Biochemist: The target is a GntR family DNA-binding transcriptional regulator from Alphaproteobacteria: MITETTNSSRGRSAPSPDEKLPAYRRIADILGDAIRDGRLPAGALIKVSDAAVVFESSRSPIKQAFQILLDDGLLYPHDGQGFIVGQPQPVNRATLSRELLGLDAAPLTSSVQDDLYFKLEHDLILSSISGPARLNELALARHYNIGRSTIRELIFRAQTVGIVERASGKSWRIVPFDVERCRNLYDLRILLEPAALLQAAPRLPAEKLEQMHQRLVRAVADPMALGVGQLDQLESDLHRDLLSYCTNIEIPEALIRTSPTYICGKHVQVALSDSPTIETFLHDHLEIIEHLRAGQPDTAAELLRGHLDRSRDQIIGKLREFLRLPARTNRLPGFGNNG

The starting design is a 94-residue minibinder: MSKKERREKLIESLEAIIKEVEEKLAAGDYSKEVVEGNLQATLDVIDKNGMRGTMAWPYFDAVKWKFDEGLASNEKILKILLKFLQFWVKVLKN

The predicted pose of the binder on its target:
Amino acid sequence: MITETTNSSRGRSAPSPDEKLPAYRRIADILGDAIRDGRLPAGALIKVSDAAVVFESSRSPIKQAFQILLDDGLLYPHDGQGFIVGQPQPVNRATLSRELLGLDAAPLTSSVQDDLYFKLEHDLILSSISGPARLNELALARHYNIGRSTIRELIFRAQTVGIVERASGKSWRIVPFDVERCRNLYDLRILLEPAALLQAAPRLPAEKLEQMHQRLVRAVADPMALGVGQLDQLESDLHRDLLSYCTNIEIPEALIRTSPTYICGKHVQVALSDSPTIETFLHDHLEIIEHLRAGQPDTAAELLRGHLDRSRDQIIGKLREFLRLPARTNRLPGFGNNG
Amino acid sequence: MSKKERREKLIESLEAIIKEVEEKLAAGDYSKEVVEGNLQATLDVIDKNGMRGTMAWPYFDAVKWKFDEGLASNEKILKILLKFLQFWVKVLKN
């Protein structure tokens, strides 16, 4: 009997929808989001010439974008060669910049964007445990009260760690993540990460190792100050950045698929209202890094294996506990897009 | 104010809420007003001390969400809040 797997292989993701849009449409979307988000405040005076410089574009697509924004009621013509954001009012001297518009992938302040991403990541991974779901960018933007360009950046970040993927068309789908997959991915990490660490250790620059160590020392000194972004950096230091120095490049590439395991772990603890495992996390990571600094990579690899083994057992137990909760634990919108 | 002084004042603020929650639990006072008051007091301490940018925030936000959505009894919400407060006081005292 022919398996359904042959039909599912046709689902490879298309290029990003934003990469296919005409320039004037992308410009209109970026400016519109900045206006709706308040990043470009009411009363700001913007000119075609200034936008052409900022977007590194000719004037024609800028003019087309401004016309769309005028038609949408987001711009108002001003005497001379400019436009006022929103309704006529005293000119605000705010200026366009690539940072204000996010064109260089310059984020919101790191703590604000990390908090928003943590919320999205939380909702996505916990939904993945409860079953597959489709997502809608506009519905998510409304749910989190943020602009379309911001939610797209956050969804792209989630895609890179494997918790969402493109569905057909312009929609996104949550990648399923259940107890069996969690165990299998942890087993893969236990097999591969210690070996990768041993191969990486002789190639890891001393300056890099010192930076990783100092981040841990600072975190141990003041665990209360540790934010979600710093936590993610500490995870990346050990489980991605350090291991990227592995001589067998197939190992780090395979490990990318395992990112949902540590993502699931941190969010399940929050969902269960457990005490954070910050002290254990910091102790384990610091011990591994200190043995690497002492030229003892075999010991560091054994410690890493033990850390992963304990983490797997703990997370599987918490995941089973979470699955006994009522199915209404999902925060995401009611999902008219759940196909 | 020094880092030590700020830390000590934060501990005092959290301990005051702990004492209030403990008294309400012992008295069996689980009214909606008691829960809301102690969640708000905790939120005020979080905001005053810049804790929204820390790992404490997701855990507090989850407790508040459970209360707002009716996912746990008022007694259970107070016990969870107490556990949260006690944990962060312990972290601060290290």

Where do they meet?

Structural biologist: The binder's third and fourth helices lie mainly against two target stretches, P223 to L231 and Q269 to E279, each part helix and part loop. All structures and binding effects here are computed predictions, not experimental findings.

Biochemist: The first round is K83P. In helix 4, binder K83 hydrogen-bonds to the target's S273 backbone and rests against D274. Does the substitution leave affinity intact?

Structural biologist: No, predicted affinity drops sharply. P83 makes no lasting target contact, and the binder shifts. Proline cannot donate that hydrogen bond and probably distorts the helix too.

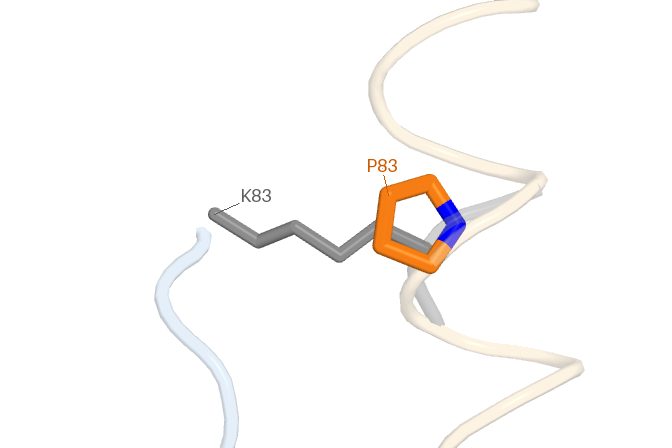
K83P, with the old side chain gray and the new one orange; target residues, blue in close-ups, are too distant to appear here. Here and below, any dashes link polar atoms that lie close in one sampled model; the text counts only contacts that most of the models share.

Biochemist: Next is R7M+K66H+N94L. Binder R7, in helix 1, has no stable target contact. K66, in helix 3, hydrogen-bonds to target S273 and the A271 backbone, and the terminal N94 to target E279. Gain, loss, or wash?

Structural biologist: A large predicted loss, with no reliable placement of the binder. Histidine may be too short to reach lysine's partners, but the three effects can't be separated.

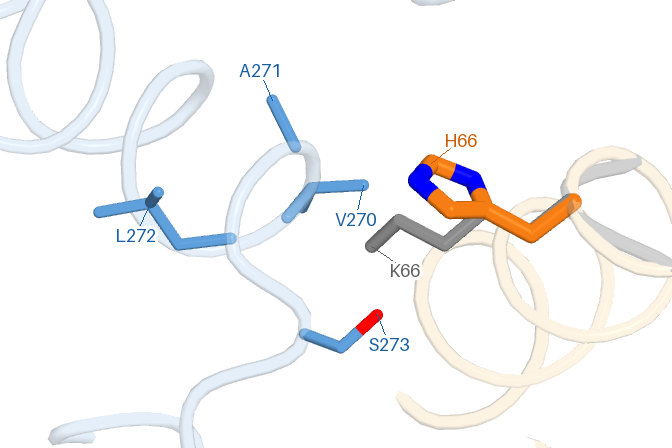
K66H beside target V270, A271, L272 and S273.

Biochemist: Binder Y59, in helix 3, nestles against target Q269, V270, D274 and P276. If we introduce Y59W, should we expect improvement?

Structural biologist: No, expect a steep decline. No convincing complex emerges, perhaps because the larger ring system doesn't fit the space tyrosine occupies.

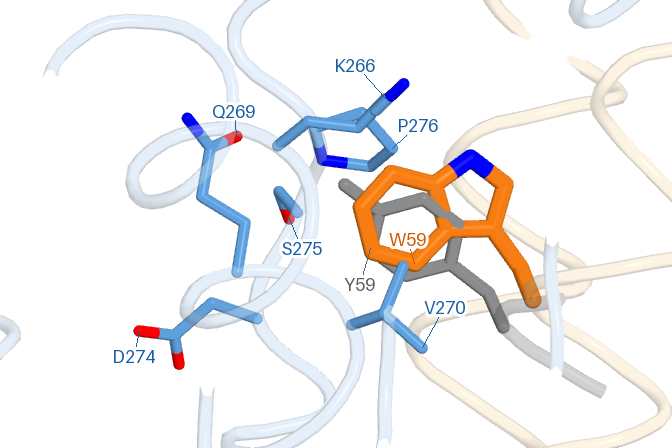
Y59W among target Q269, V270, D274 and P276.

Biochemist: Briefly: Y59K, replacing that same ring, and binding?

Structural biologist: It severely impairs predicted binding, and the binder's position is again uncertain. A flexible, charged chain probably can't reproduce tyrosine's flat packing surface. Both replacements suggest that shape matters here.

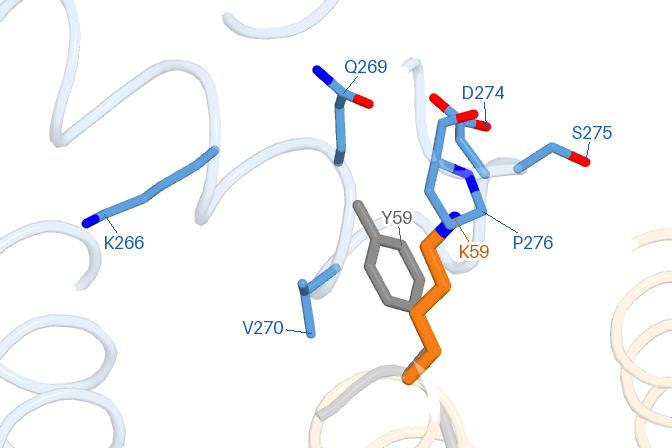
Y59K with target K266, Q269, V270, D274 and P276.

Biochemist: Now W57N+W65E+I80T. In binder helix 3, W57 has no consistent partner and W65 lies against target T329 and R331. I80, in helix 4, touches target S273. Is binding lower or higher?

Structural biologist: Neither; it's predicted to be essentially the same. E65 forms a salt bridge with target R328, and T80 touches target S273 and D274. The binder shifts, with M51, T54 and M55 trading contacts along target M224 to G227. Gains may offset losses, and the substitutions aren't kept.

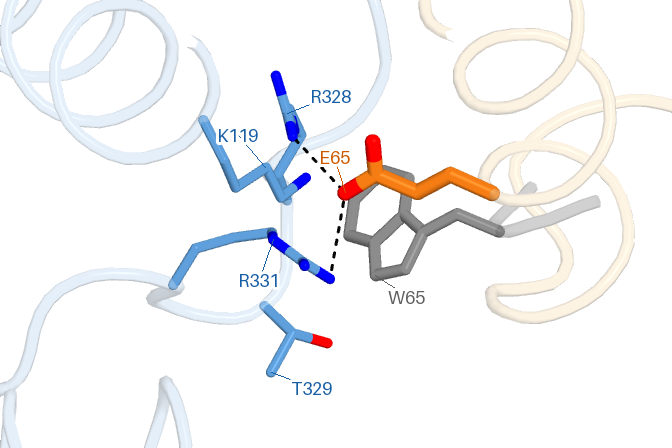
W65E near target K119, R328, T329 and R331.

Biochemist: Binder W88, in helix 4, contacts target M224 and I278. Would you classify W88D as affinity-enhancing, affinity-reducing, or neutral?

Structural biologist: Strongly affinity-reducing in the prediction, with no dependable bound arrangement. A small, charged aspartate is probably a poor cover for those hydrophobic side chains.

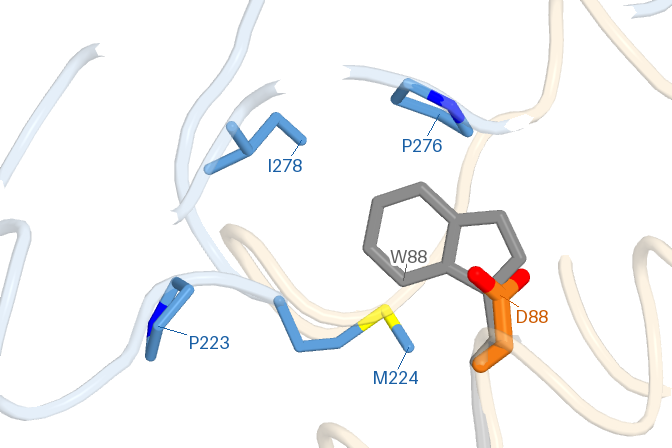
W88D beside target P223, M224, P276 and I278.

Biochemist: Take G53Q+F87D+N94M. Binder loop residue G53 grazes target G227, F87 in helix 4 covers target S275 and P276, and N94 hydrogen-bonds to target E279. Does affinity survive?

Structural biologist: No, computed affinity falls a long way. Q53 still only grazes its neighbor, D87 hydrogen-bonds to target S275 but leaves P276, and M94 touches target E279 without a hydrogen bond. The binder shifts and its K83 loses its contacts. Removing the ring from the target proline may contribute, though that isn't isolated.

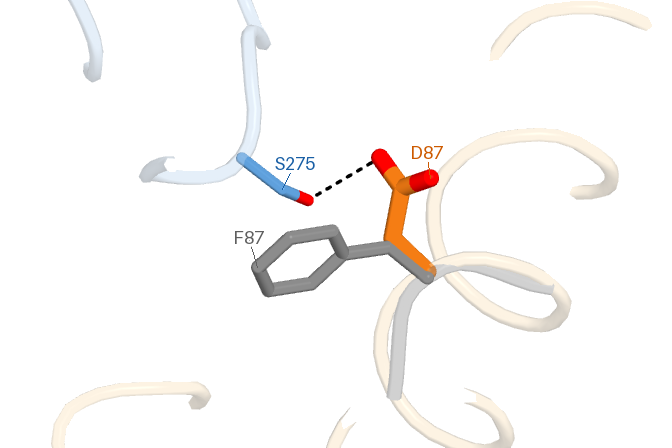
F87D next to target S275.

Biochemist: Next, M51L+Y59V+K66R. Binder loop residue M51 touches target M224, Y59 sits among target Q269, V270, D274 and P276, and K66 bonds to target A271 and S273. Quick check: gain, loss, or wash?

Structural biologist: A heavy predicted loss. L51 still touches target M224, V59 reaches only target V270 and S273, and R66 keeps just the bond to target A271. Binder K83 exchanges its hydrogen bond for a salt bridge with target D274. Given the earlier rounds, losing tyrosine is a plausible cause.

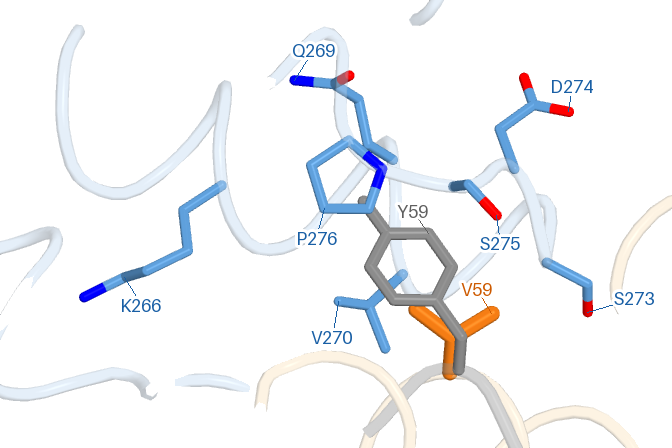
Y59V among target Q269, V270, S273, D274 and P276.

Biochemist: Binder V63, in helix 3, only brushes target S273. Should we expect V63I to help?

Structural biologist: No, expect no meaningful change. Isoleucine brushes the same residue, so its extra carbon seems tolerated but unused. The starting sequence remains the best design so far.

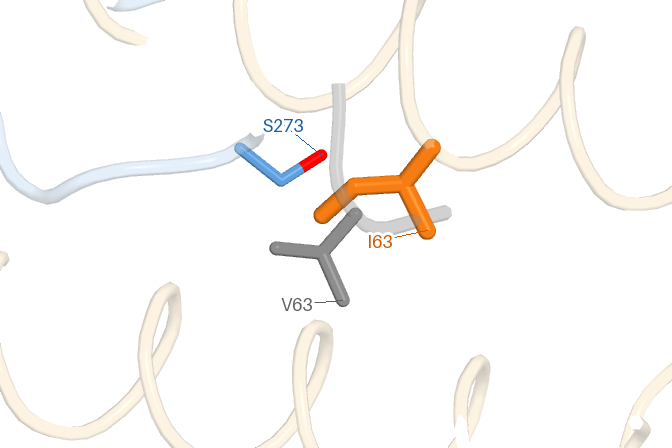
V63I near target S273.

Biochemist: What about K66F alone, replacing the binder lysine that hydrogen-bonds to target A271 and S273?

Structural biologist: It badly impairs modelled binding, leaving no trustworthy placement. Phenylalanine can't donate those bonds. Since the histidine and arginine combinations also fare poorly, lysine's particular reach and geometry may matter.

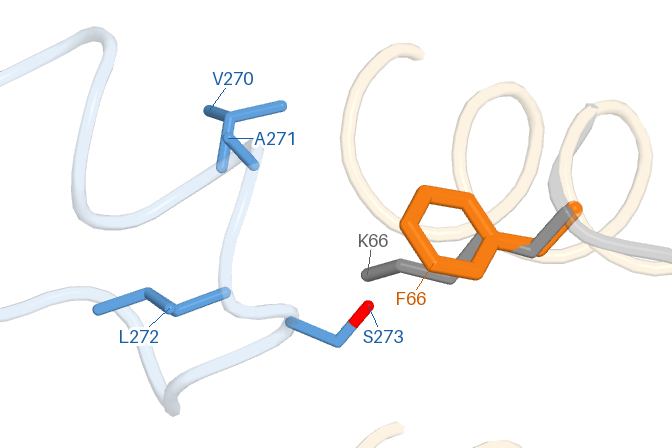
K66F beside target V270, A271, L272 and S273.

Biochemist: Consider D61E+V63A+L92F. In binder helix 3, D61 forms a salt bridge with target R331 and V63 skims target S273. L92, in helix 4, meets target M224. Is binding lower or higher afterward?

Structural biologist: Lower, by prediction. E61 and A63 hold no steady contacts, while F92 stays on target M224. Binder K83 gains a salt bridge with target D274, but W88 loses target M224 and T54 loses target A225. The longer acid may be misaligned, or phenylalanine may displace the tryptophan.

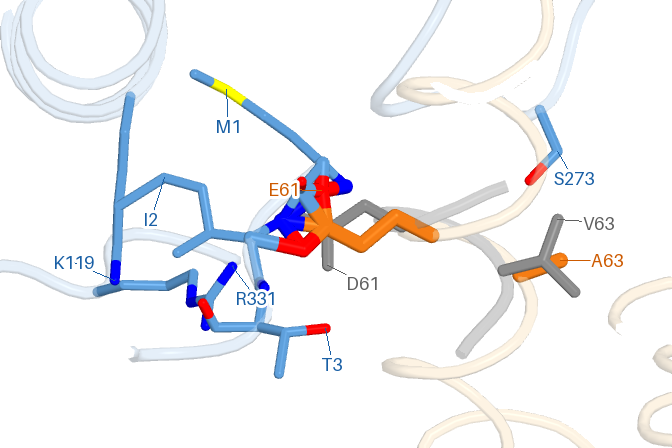
D61E+V63A with target K119, S273 and R331.

Biochemist: How would you classify K66L+F87L+N94E? The old binder residues contact target A271 and S273, S275 and P276, and E279, respectively.

Structural biologist: As strongly affinity-reducing in the model, with no well-defined complex. Losing lysine's hydrogen bonds could be enough, though leucine may also cover target P276 less well, and E94 could repel target E279.

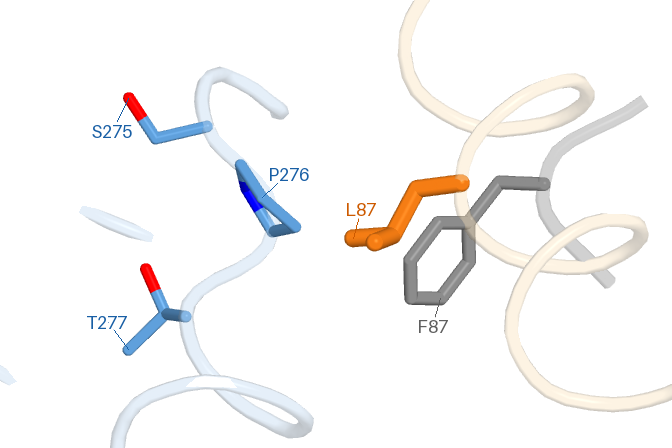
F87L beside target S275, P276 and T277.

Biochemist: Still on the starting sequence, take N49S. Binder N49, in helix 2, has no persistent target contact. Is affinity left intact?

Structural biologist: Predicted affinity actually increases, making this the best design so far. S49 has no steady partner either, but the binder shifts. Its T54 now hydrogen-bonds to the target M224 backbone, M55 leans on target L226, and W57 meets target D115. Binder M51 and T54 stop packing against target M224, and M55 leaves target G227. The effect seems indirect, as serine's own contacts don't explain it.

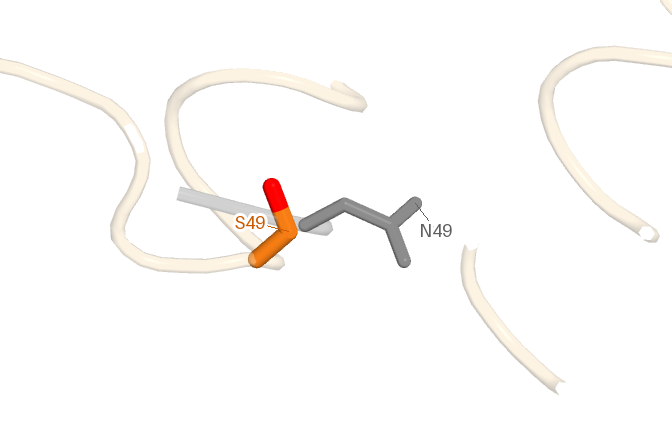
N49S, with no target residue near enough to draw.

Biochemist: Keeping N49S, add M51L+P58A+F84N. In this design, binder M51 just skims target M224 and A225, P58 in helix 3 touches target F118, and F84 in helix 4 touches target M224. Gain, loss, or wash?

Structural biologist: A predicted gain, and all three are kept. L51 settles against target M224 and A225, and A58 retains target F118. N84 hydrogen-bonds to the target D274 backbone and touches P276. Binder G53 gains a backbone hydrogen bond with target V228, L10 reaches target M224, and T54 meets target L226. In exchange, binder T54 loses its bond to target M224, Y59 leaves that same residue, and M55 leaves target I278.

Alanine may regularize the helix, and asparagine may secure the target loop, but no single substitution can take the credit.

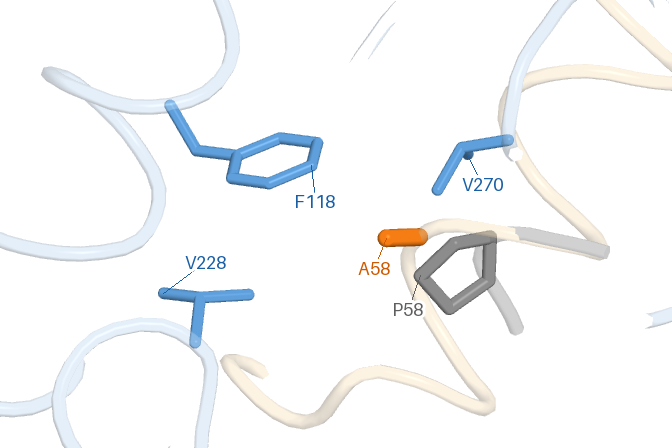
P58A with target F118, V228 and V270.

Biochemist: Which design is best overall?

Structural biologist: N49S+M51L+P58A+F84N, predicted to bind far better than the start, with a confidently modelled interface: MSKKERREKLIESLEAIIKEVEEKLAAGDYSKEVVEGNLQATLDVIDKSGLRGTMAWAYFDAVKWKFDEGLASNEKILKILLKNLQFWVKVLKN

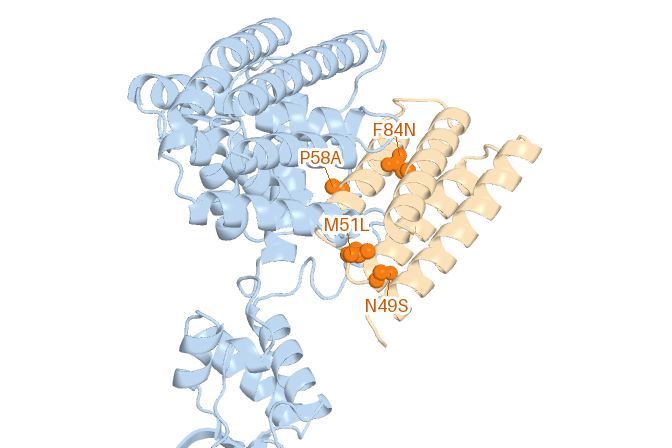
The whole final complex, with the target pale blue, the binder pale orange and side chains that differ from the start as orange spheres.

Biochemist: So what does this target want from a binder?

Structural biologist: The predictions favor hydrophobic cover for target M224, supplied by binder L51, W88 and L92. Nearby, binder M55 lies against target F118, L226, V228 and L231, while the backbones of binder G53 and M55 pair with target V228 and L226.

Along target V270 to E279, they favor a mix of rings and hydrogen-bond donors. Binder Y59 packs and bonds there, F87 covers target P276, and K66 and N84 bond to the target backbone at A271 and D274. Binder K83 also rests on target D274.

Single substitutions argue for keeping Y59, K66 and W88 and for serine at binder position 49. Support for L51, A58, N84 and F87 comes only from combinations. The predictions disfavor resizing or charging Y59, making K66 hydrophobic, putting an acid in place of W88, and introducing proline at K83.